Redesigning a minibinder against a mycobacterial SnoaL-like protein

The starting design is a helical minibinder of 94 residues that rests against its target mainly through its first and fourth helices. The target is a SnoaL-like domain-containing protein from Mycobacteriaceae, possibly one domain of a larger chain. Every structure here is a model, and every gain, loss or tie is calculated rather than measured.

Target sequence: MSSVADTVRRYVQLLGSGSADELTALFTHDATVEDPVGSGVRRGHDAIRELYRRIEKQDRAVELLSLHVNGAEAAFLARLTVITDGARISIDGIDVMAFDEHARITSMRAFWSPPG

Starting binder sequence: GESEEEEEEKEELRKVLEELLATLLWLINKIAPAKDPDEISEEDKERVLSTAKKAAEIYEKLGKPKRAEKVKRAGEFALKNVGNADEYIDLVLS

A model of the two together, with the target as the first chain:
């Protein structure tokens, strides 16, 4: 059985190289995502998949920089780098997740902000 | 080649561009869950257009006018086509 830490590591791996469908499959069917915090809540697989379609086409890399797990909750820092002609866009975000008893994500809130 | 001074100026411009593009992506993700342009605050609309315009100006200085046009269109598209992020992310990143 997967642990919460294993799910976080899988999420980061898929964020860097996976499909929107693979990422969405980590979430429960009624899961919520707020990304960034303050943008409003996405609820359910269809809305969550829409979020991850935005990055699955991009030349990108993701690195897990730190992870802390307490029971069925985790907070982690990840660095997303998107490479485009003429630019390398780097976004550091802190994600806070809750999980069910099968280590599937029931909620995710992502904290990131514009540089400067 | 370019002089050392010209290459340093271009590198500074690229760093500013990278920050503006990250800001634009953040703004677009902030507004994307809205279903109606009227749900977007005037402050957010102004920031999207201003950020896109500044990024376009830098693309022009870097000799990339097609990228400049795409990023300006991305800002305008985001405000008119709220809830459909795929097309404007393509305009920003491709």
């Amino acid at each position: 059985m997967s642990s919460v830490a294993d799910t976080v590591r899988r999420y980061v791996q898929l964020l860097g190289s996976g499909s929107a469908d693979e990422l969405t499959a980590l979430f429960t069917h009624d899961a919520t995502v707020e990304d960034p915090v303050g943008s409003g809540v996405r609820r359910g697989h269809d809305a969550i998949r829409e979020l991850y379609r935005r990055i699955e086409k991009q030349d990108r890399a993701v690195e897990l920089l730190s992870l802390h797990v307490n029971g069925a909750e985790a907070a982690f820092l990840a660095r997303l780098t998107v490479i485009t002609d003429g630019a390398r866009i780097s976004i550091d975000g802190i994600d806070v997740m809750a999980f069910d008893e099968h280590a599937r994500i029931t909620s995710m809130r992502a904290f990131w902000s514009p540089p400067g | 080649g370019e002089s050392e001074e010209e290459e340093e100026e271009k590198e500074e411009l690229r760093k500013v561009l990278e920050e503006l593009l990250a800001t634009l992506l953040w703004l677009i993700n902030k507004i994307a869950p809205a279903k109606d342009p009227d749900e977007i605050s005037e402050e957010d609309k102004e920031r999207v257009l201003s950020t896109a315009k500044k990024a376009a100006e830098i693309y022009e200085k870097l000799g990339k006018p097609k990228r400049a046009e795409k990023v300006k269109r991305a800002g305008e598209f985001a405000l008119k086509n709220v809830g459909n992020a795929d097309e404007y992310i393509d305009l920003v990143l491709s």

Along the binder's first helix, Glu18 hydrogen bonds to the backbone of target Arg88, while Leu21 and Leu25 lie against target Ile89 on the same strand. Binder Trp26 settles among target Pro36, Trp112, Ser113 and Pro114, and binder Asn29 hydrogen bonds to target Arg54. From the fourth helix, binder Ala85 and Ile89 also meet that arginine, and binder Leu93 reaches target Gln58, Val82 and Thr84. In a loop, binder Lys64 forms a salt bridge with target Asp85. Each design below is compared with the baseline, the best design up to that point.

1. Replacing binder asparagine 29 with aspartate makes computed binding go down. The hydrogen bond to target Arg54 becomes a salt bridge, and contact with target Trp112 remains. That looks attractive, but a partly sheltered carboxylate must shed water, a cost the new pairing may not repay in this setting. The baseline keeps Asn29.

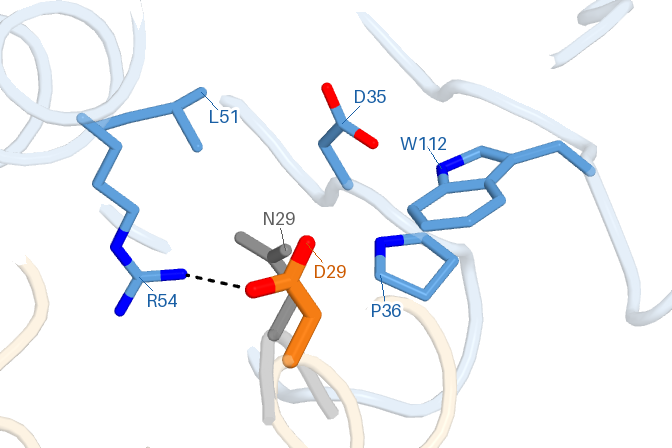
Binder asparagine 29 (old side chain, gray) to aspartate (new, orange), with target Asp35, Pro36, Leu51, Arg54 and Trp112 in blue. Throughout, dashed lines are the polar contacts of just the one model drawn; the text follows the consensus of the predictions, so the two can differ.

2. Leucine 17 to alanine, in the binder's first helix, is disfavored by the calculation. The leucine only grazes target Gly86, and alanine makes no lasting contact. Farther away, binder Lys64 loses its salt bridge to target Asp85, binder Ala85 leaves target Arg54, and binder Leu93 leaves target Val82. Leu17 may therefore help hold the binder in position, and it is retained.

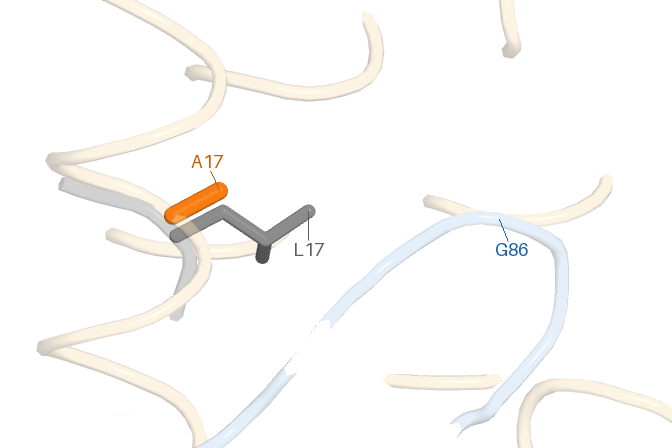
Binder leucine 17 to alanine, beside target Gly86.

3. With binder lysine 30 changed to tyrosine, computed binding is essentially unchanged. Lysine lies against target Ser39; tyrosine keeps that contact and adds a hydrogen bond to the backbone of target Gly38. Binder Asp86 also gains a salt bridge to target Arg54. The contacts do not explain why these additions bring no benefit, and Lys30 stays.

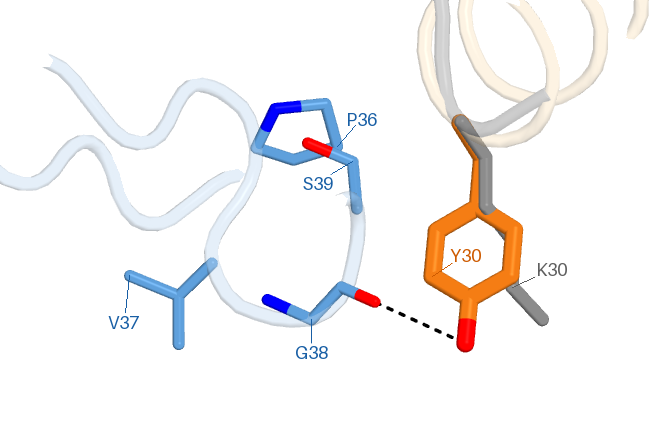
Binder lysine 30 to tyrosine, with target Pro36, Val37, Gly38 and Ser39.

4. Computed binding goes down when binder glutamate 19 becomes leucine. Both side chains rest against target Pro115, and elsewhere binder Lys64 draws closer to target Asp85. Nothing here clearly accounts for the decline, though leucine may be too exposed at this edge to profit from being hydrophobic. The replacement is dropped.

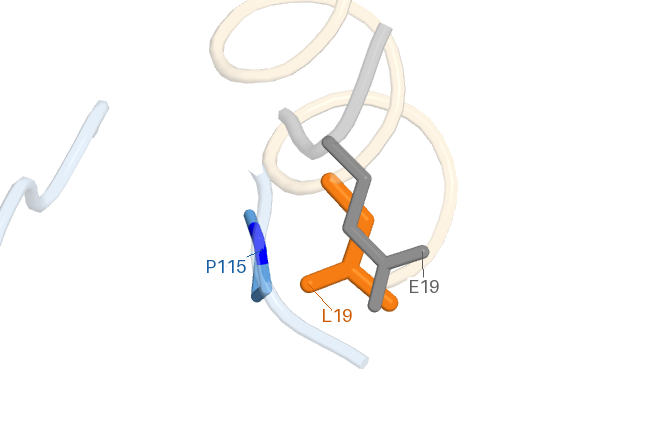
Binder glutamate 19 to leucine, next to target Pro115.

5. Binder alanine 22 to leucine is favored by the calculation. Alanine reaches only target Pro115, whereas leucine extends among target Ile89, Ile91, Trp112 and Pro114. It probably fills a hydrophobic hollow between the strand and the terminal loop that a methyl group leaves open. Binder Leu17, Tyr59 and Lys64 also gain contacts along the target loop from Asp85 to Ala87, although binder Ala85 leaves target Arg54. This design becomes the baseline.

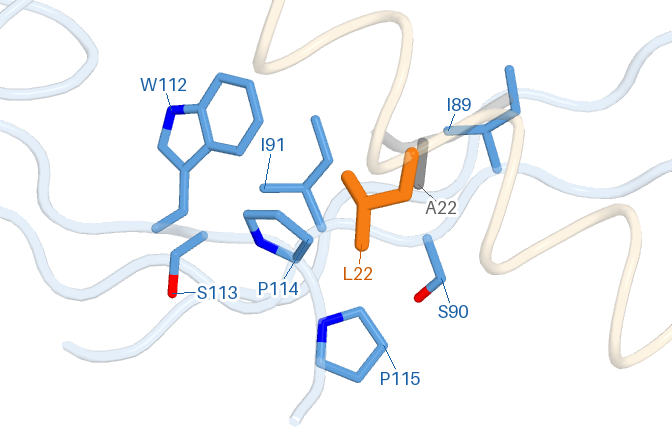
Binder alanine 22 to leucine, with target Ile89 through Ile91 and Trp112 through Pro115.

6. Three binder replacements come together, glutamate 19 to leucine, threonine 23 to phenylalanine and lysine 64 to asparagine, and computed binding falls sharply. Positions 19 and 23 keep their respective partners, target Pro115 and Pro114, and find no others. Asn64 offers only a hydrogen bond to target Asp85, where lysine made a salt bridge and also lay against target Gly86. Losing that charge pair plausibly hurts, but Leu19 was already disfavored alone, so the blame cannot be apportioned. None is kept.

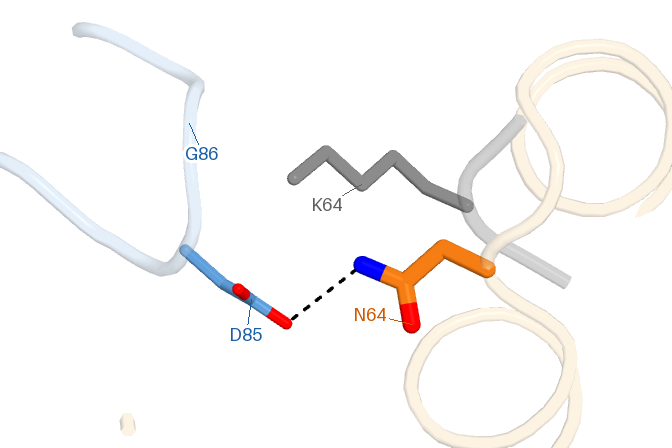
Binder lysine 64 to asparagine, with target Asp85 and Gly86.

7. Binder asparagine 29 to aspartate, now alongside Leu22, leaves computed binding about level. The side chain sits against target Pro36 before and after, and its hydrogen bond to target Arg54 again becomes a salt bridge. Binder Tyr59 loses touch with target Gly86. The contrast with the first design suggests that the value of this charge depends on its surroundings. The baseline stands.

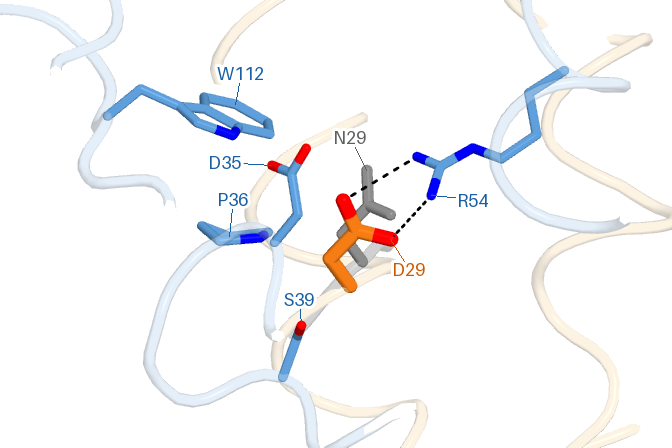
Binder asparagine 29 to aspartate, with target Asp35, Pro36, Ser39, Arg54 and Trp112.

8. Changing binder aspartate 90 to arginine, in the fourth helix, sends computed binding up. The aspartate has no persistent partner, while the longer arginine lies along target Arg54. Arginines can stack despite their like charges, and target Glu50, a helical turn away, may also prefer a positive neighbor to a negative one. Arg90 joins Leu22 in the baseline.

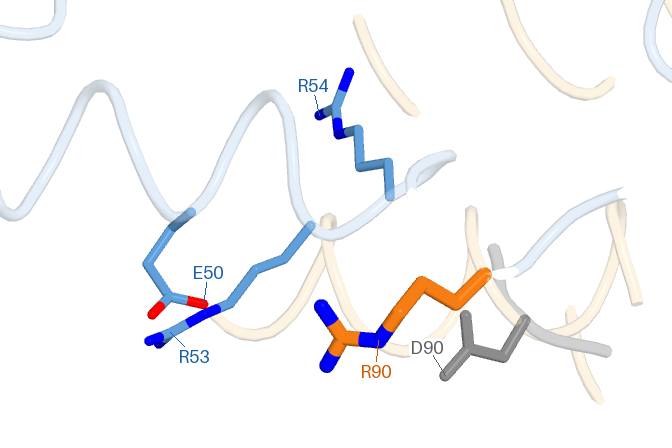
Binder aspartate 90 to arginine, with target Glu50, Arg53 and Arg54.

9. The combination of binder glutamate 19 to lysine, leucine 22 to alanine and arginine 90 to aspartate is strongly disfavored by the calculation. Lys19 still touches target Pro115. Ala22 withdraws from target Ile91, Trp112 and Pro114 to meet only Pro115, and Asp90 trades target Arg54 for Lys57 and a hydrogen bond to Gln58. Undoing both earlier gains probably explains much of the drop, leaving the effect of Lys19 unknown. The baseline is unchanged.

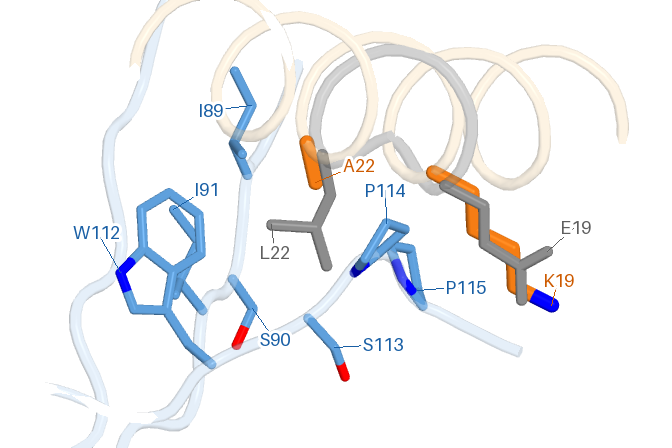
Binder leucine 22 to alanine and glutamate 19 to lysine, with target Ile89 through Ile91 and Trp112 through Pro115.

10. Binder glutamate 19 to glutamine makes little difference to computed binding. Contact with target Pro115 persists. Since glutamine is tolerated and leucine was not, polarity appears to matter more here than negative charge. Glu19 remains.

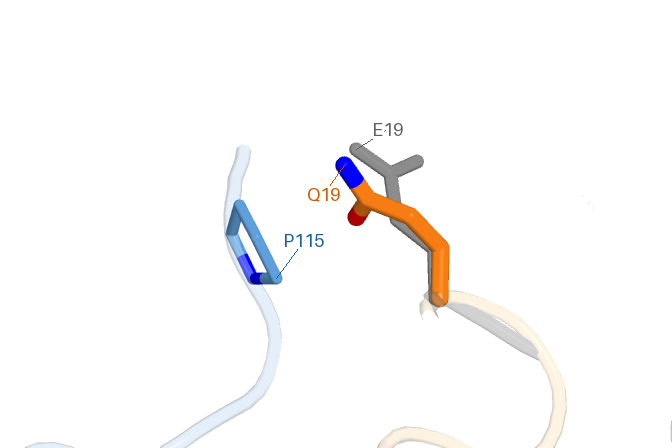
Binder glutamate 19 to glutamine, next to target Pro115.

11. When binder asparagine 29 becomes leucine, computed binding drops steeply. Leucine keeps target Pro36 and adds Trp112, but cannot hydrogen bond to target Arg54. Binder Leu25 also shifts from target Ile89 to Trp112. Both asparagine and aspartate give the arginine a polar partner, and extra hydrophobic contact seems a poor substitute. Leu29 is discarded.

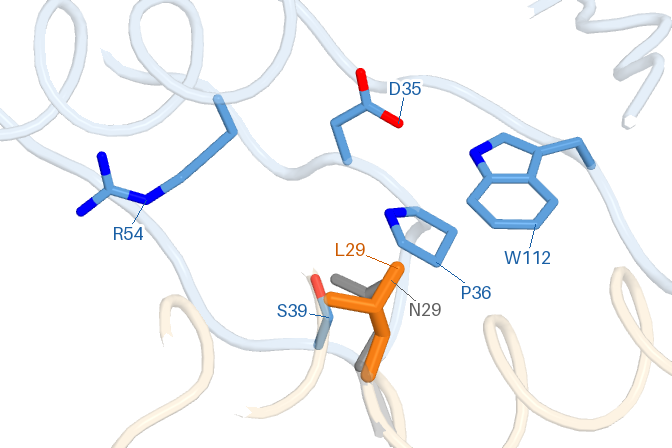
Binder asparagine 29 to leucine, with target Asp35, Pro36, Ser39, Arg54 and Trp112.

12. The calculation heavily disfavors arginine 67 to methionine, in the binder's third helix. Either side chain touches target Asp85, but methionine brings no positive charge to that acidic residue, which may matter even without a salt bridge. The effects also spread: binder Leu25 moves from target Ile89 to Trp112, and binder Leu93 loses target Val82. Arg67 is retained.

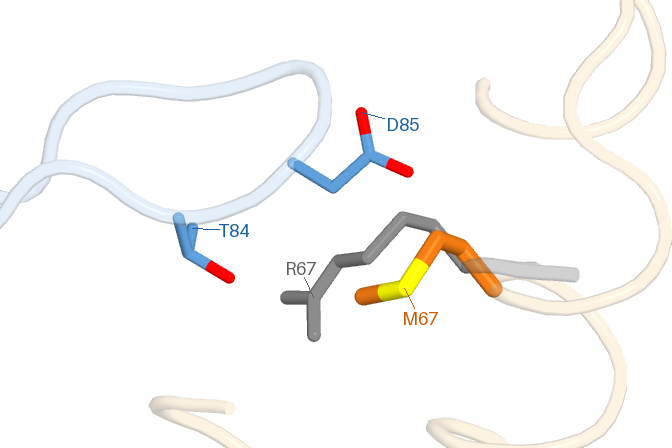
Binder arginine 67 to methionine, with target Thr84 and Asp85.

13. Binder arginine 90 to glutamate takes computed binding far down. The contact with target Arg54 disappears, leaving glutamate just brushing target Lys57 and Gln58, and binder Leu25 loses target Ile89. Both acidic residues tried here fare worse than arginine, although this target helix is rich in basic side chains. Reach and proximity to target Glu50 may count for more than the helix's overall charge. Arg90 stays.

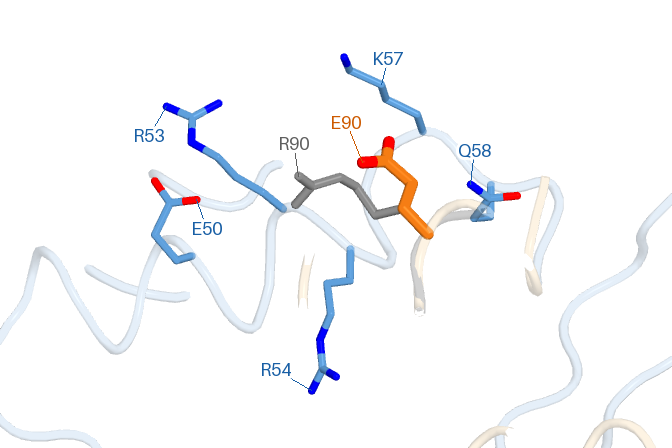
Binder arginine 90 to glutamate, with target Glu50, Arg53, Arg54, Lys57 and Gln58.

14. Replacing binder leucine 93 with phenylalanine lowers computed binding greatly. Leucine fits against target Gln58 and Val82, whereas the ring turns to target Thr84 and Ile89. Binder Leu25 loses that isoleucine, binder Arg90 leaves target Arg54, and binder Asp86 loses a salt bridge to target Arg42. The ring appears too bulky for the original site and seems to displace its neighbors, so the baseline keeps leucine.

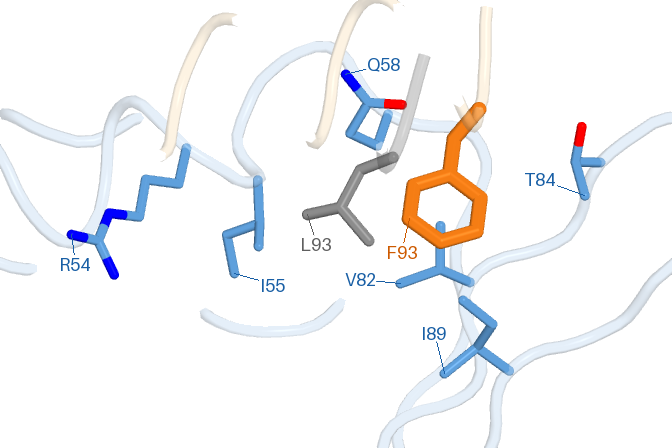
Binder leucine 93 to phenylalanine, with target Arg54, Ile55, Gln58, Val82, Thr84 and Ile89.

15. Binder leucine 25 to isoleucine, asparagine 29 to aspartate and aspartate 38 to glutamate together make computed binding go up. Ile25 keeps target Ile89, while Asp29 forms a salt bridge with target Arg54 and touches Ser39 as well as Pro36. Position 38 has no lasting target contact in either form. Binder Asp86 now meets target Glu50, and binder Leu93 gains a backbone hydrogen bond to target Gln58. Asp29 never helped alone; isoleucine, one turn away, may seat it better, but no single replacement can be credited. All three enter the baseline.

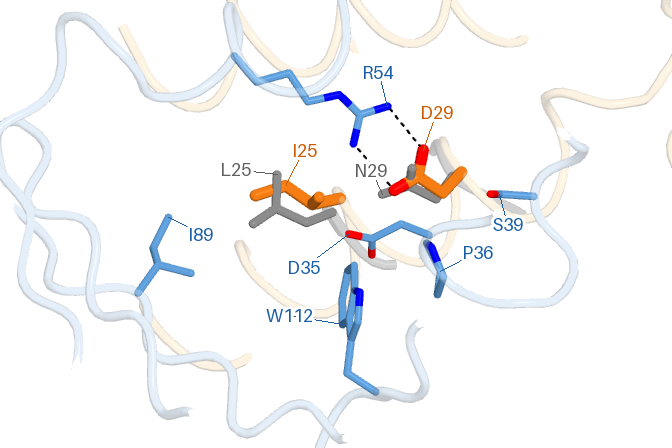
Binder asparagine 29 to aspartate and leucine 25 to isoleucine, with target Asp35, Pro36, Ser39, Arg54, Ile89 and Trp112.

16. Binder lysine 30 to glutamate is strongly disfavored by the calculation. Lysine only skims target Gly38, and the variant yields no reliable placement on the target, so its contacts cannot be read. Tyrosine was tolerated here earlier, which suggests that the trouble may be an added negative charge beside binder Asp29 rather than the loss of lysine. Lys30 is kept.

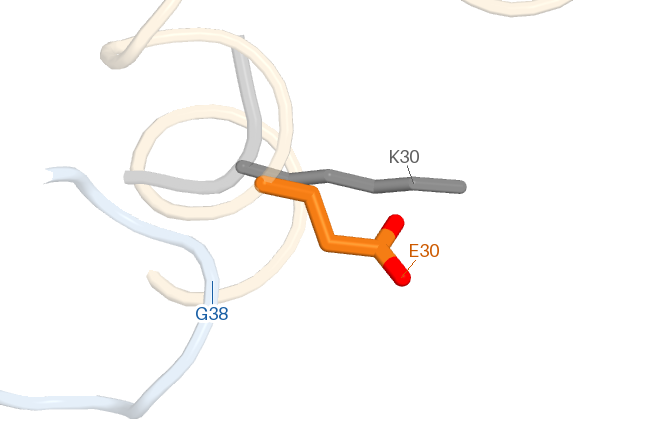
Binder lysine 30 to glutamate, laid onto the baseline's pose near target Gly38.

The best design overall is design 15, which differs from the start by Leu22, Ile25, Asp29, Glu38 and Arg90. Its computed binding is far above that of the start, and its interface is predicted with confidence.

Final binder sequence: GESEEEEEEKEELRKVLEELLLTLIWLIDKIAPAKDPEEISEEDKERVLSTAKKAAEIYEKLGKPKRAEKVKRAGEFALKNVGNADEYIRLVLS

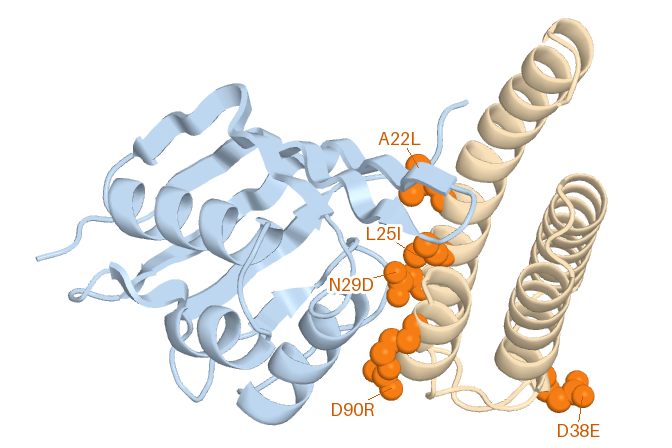
The final complex, with the target pale blue, the binder pale orange and the side chains that differ from the start as orange spheres.

For this target, the predictions favor a first helix that covers the hydrophobic patch of target Ile89, Ile91, Trp112 and Pro114. That means leucine rather than alanine at binder position 22, flanked by Leu21, Ile25 and Trp26, with Glu18 and Trp26 hydrogen bonding to the target backbone. They also favor surrounding target Arg54: binder position 29 needs a polar partner for it, with aspartate favored only in combination, and binder Asp86 pairs with both it and target Arg42. Binder position 90 prefers arginine, which in the final model lies along target Arg53 and Arg54 and forms a salt bridge with Glu50. Near target Asp85, the predictions favor keeping positive side chains at binder positions 64 and 67. On the binder, they argue against leucine at 19 or 29, acidic residues at 30 or 90, a bulky ring at 93, and trimming Leu17, however little of the target it touches.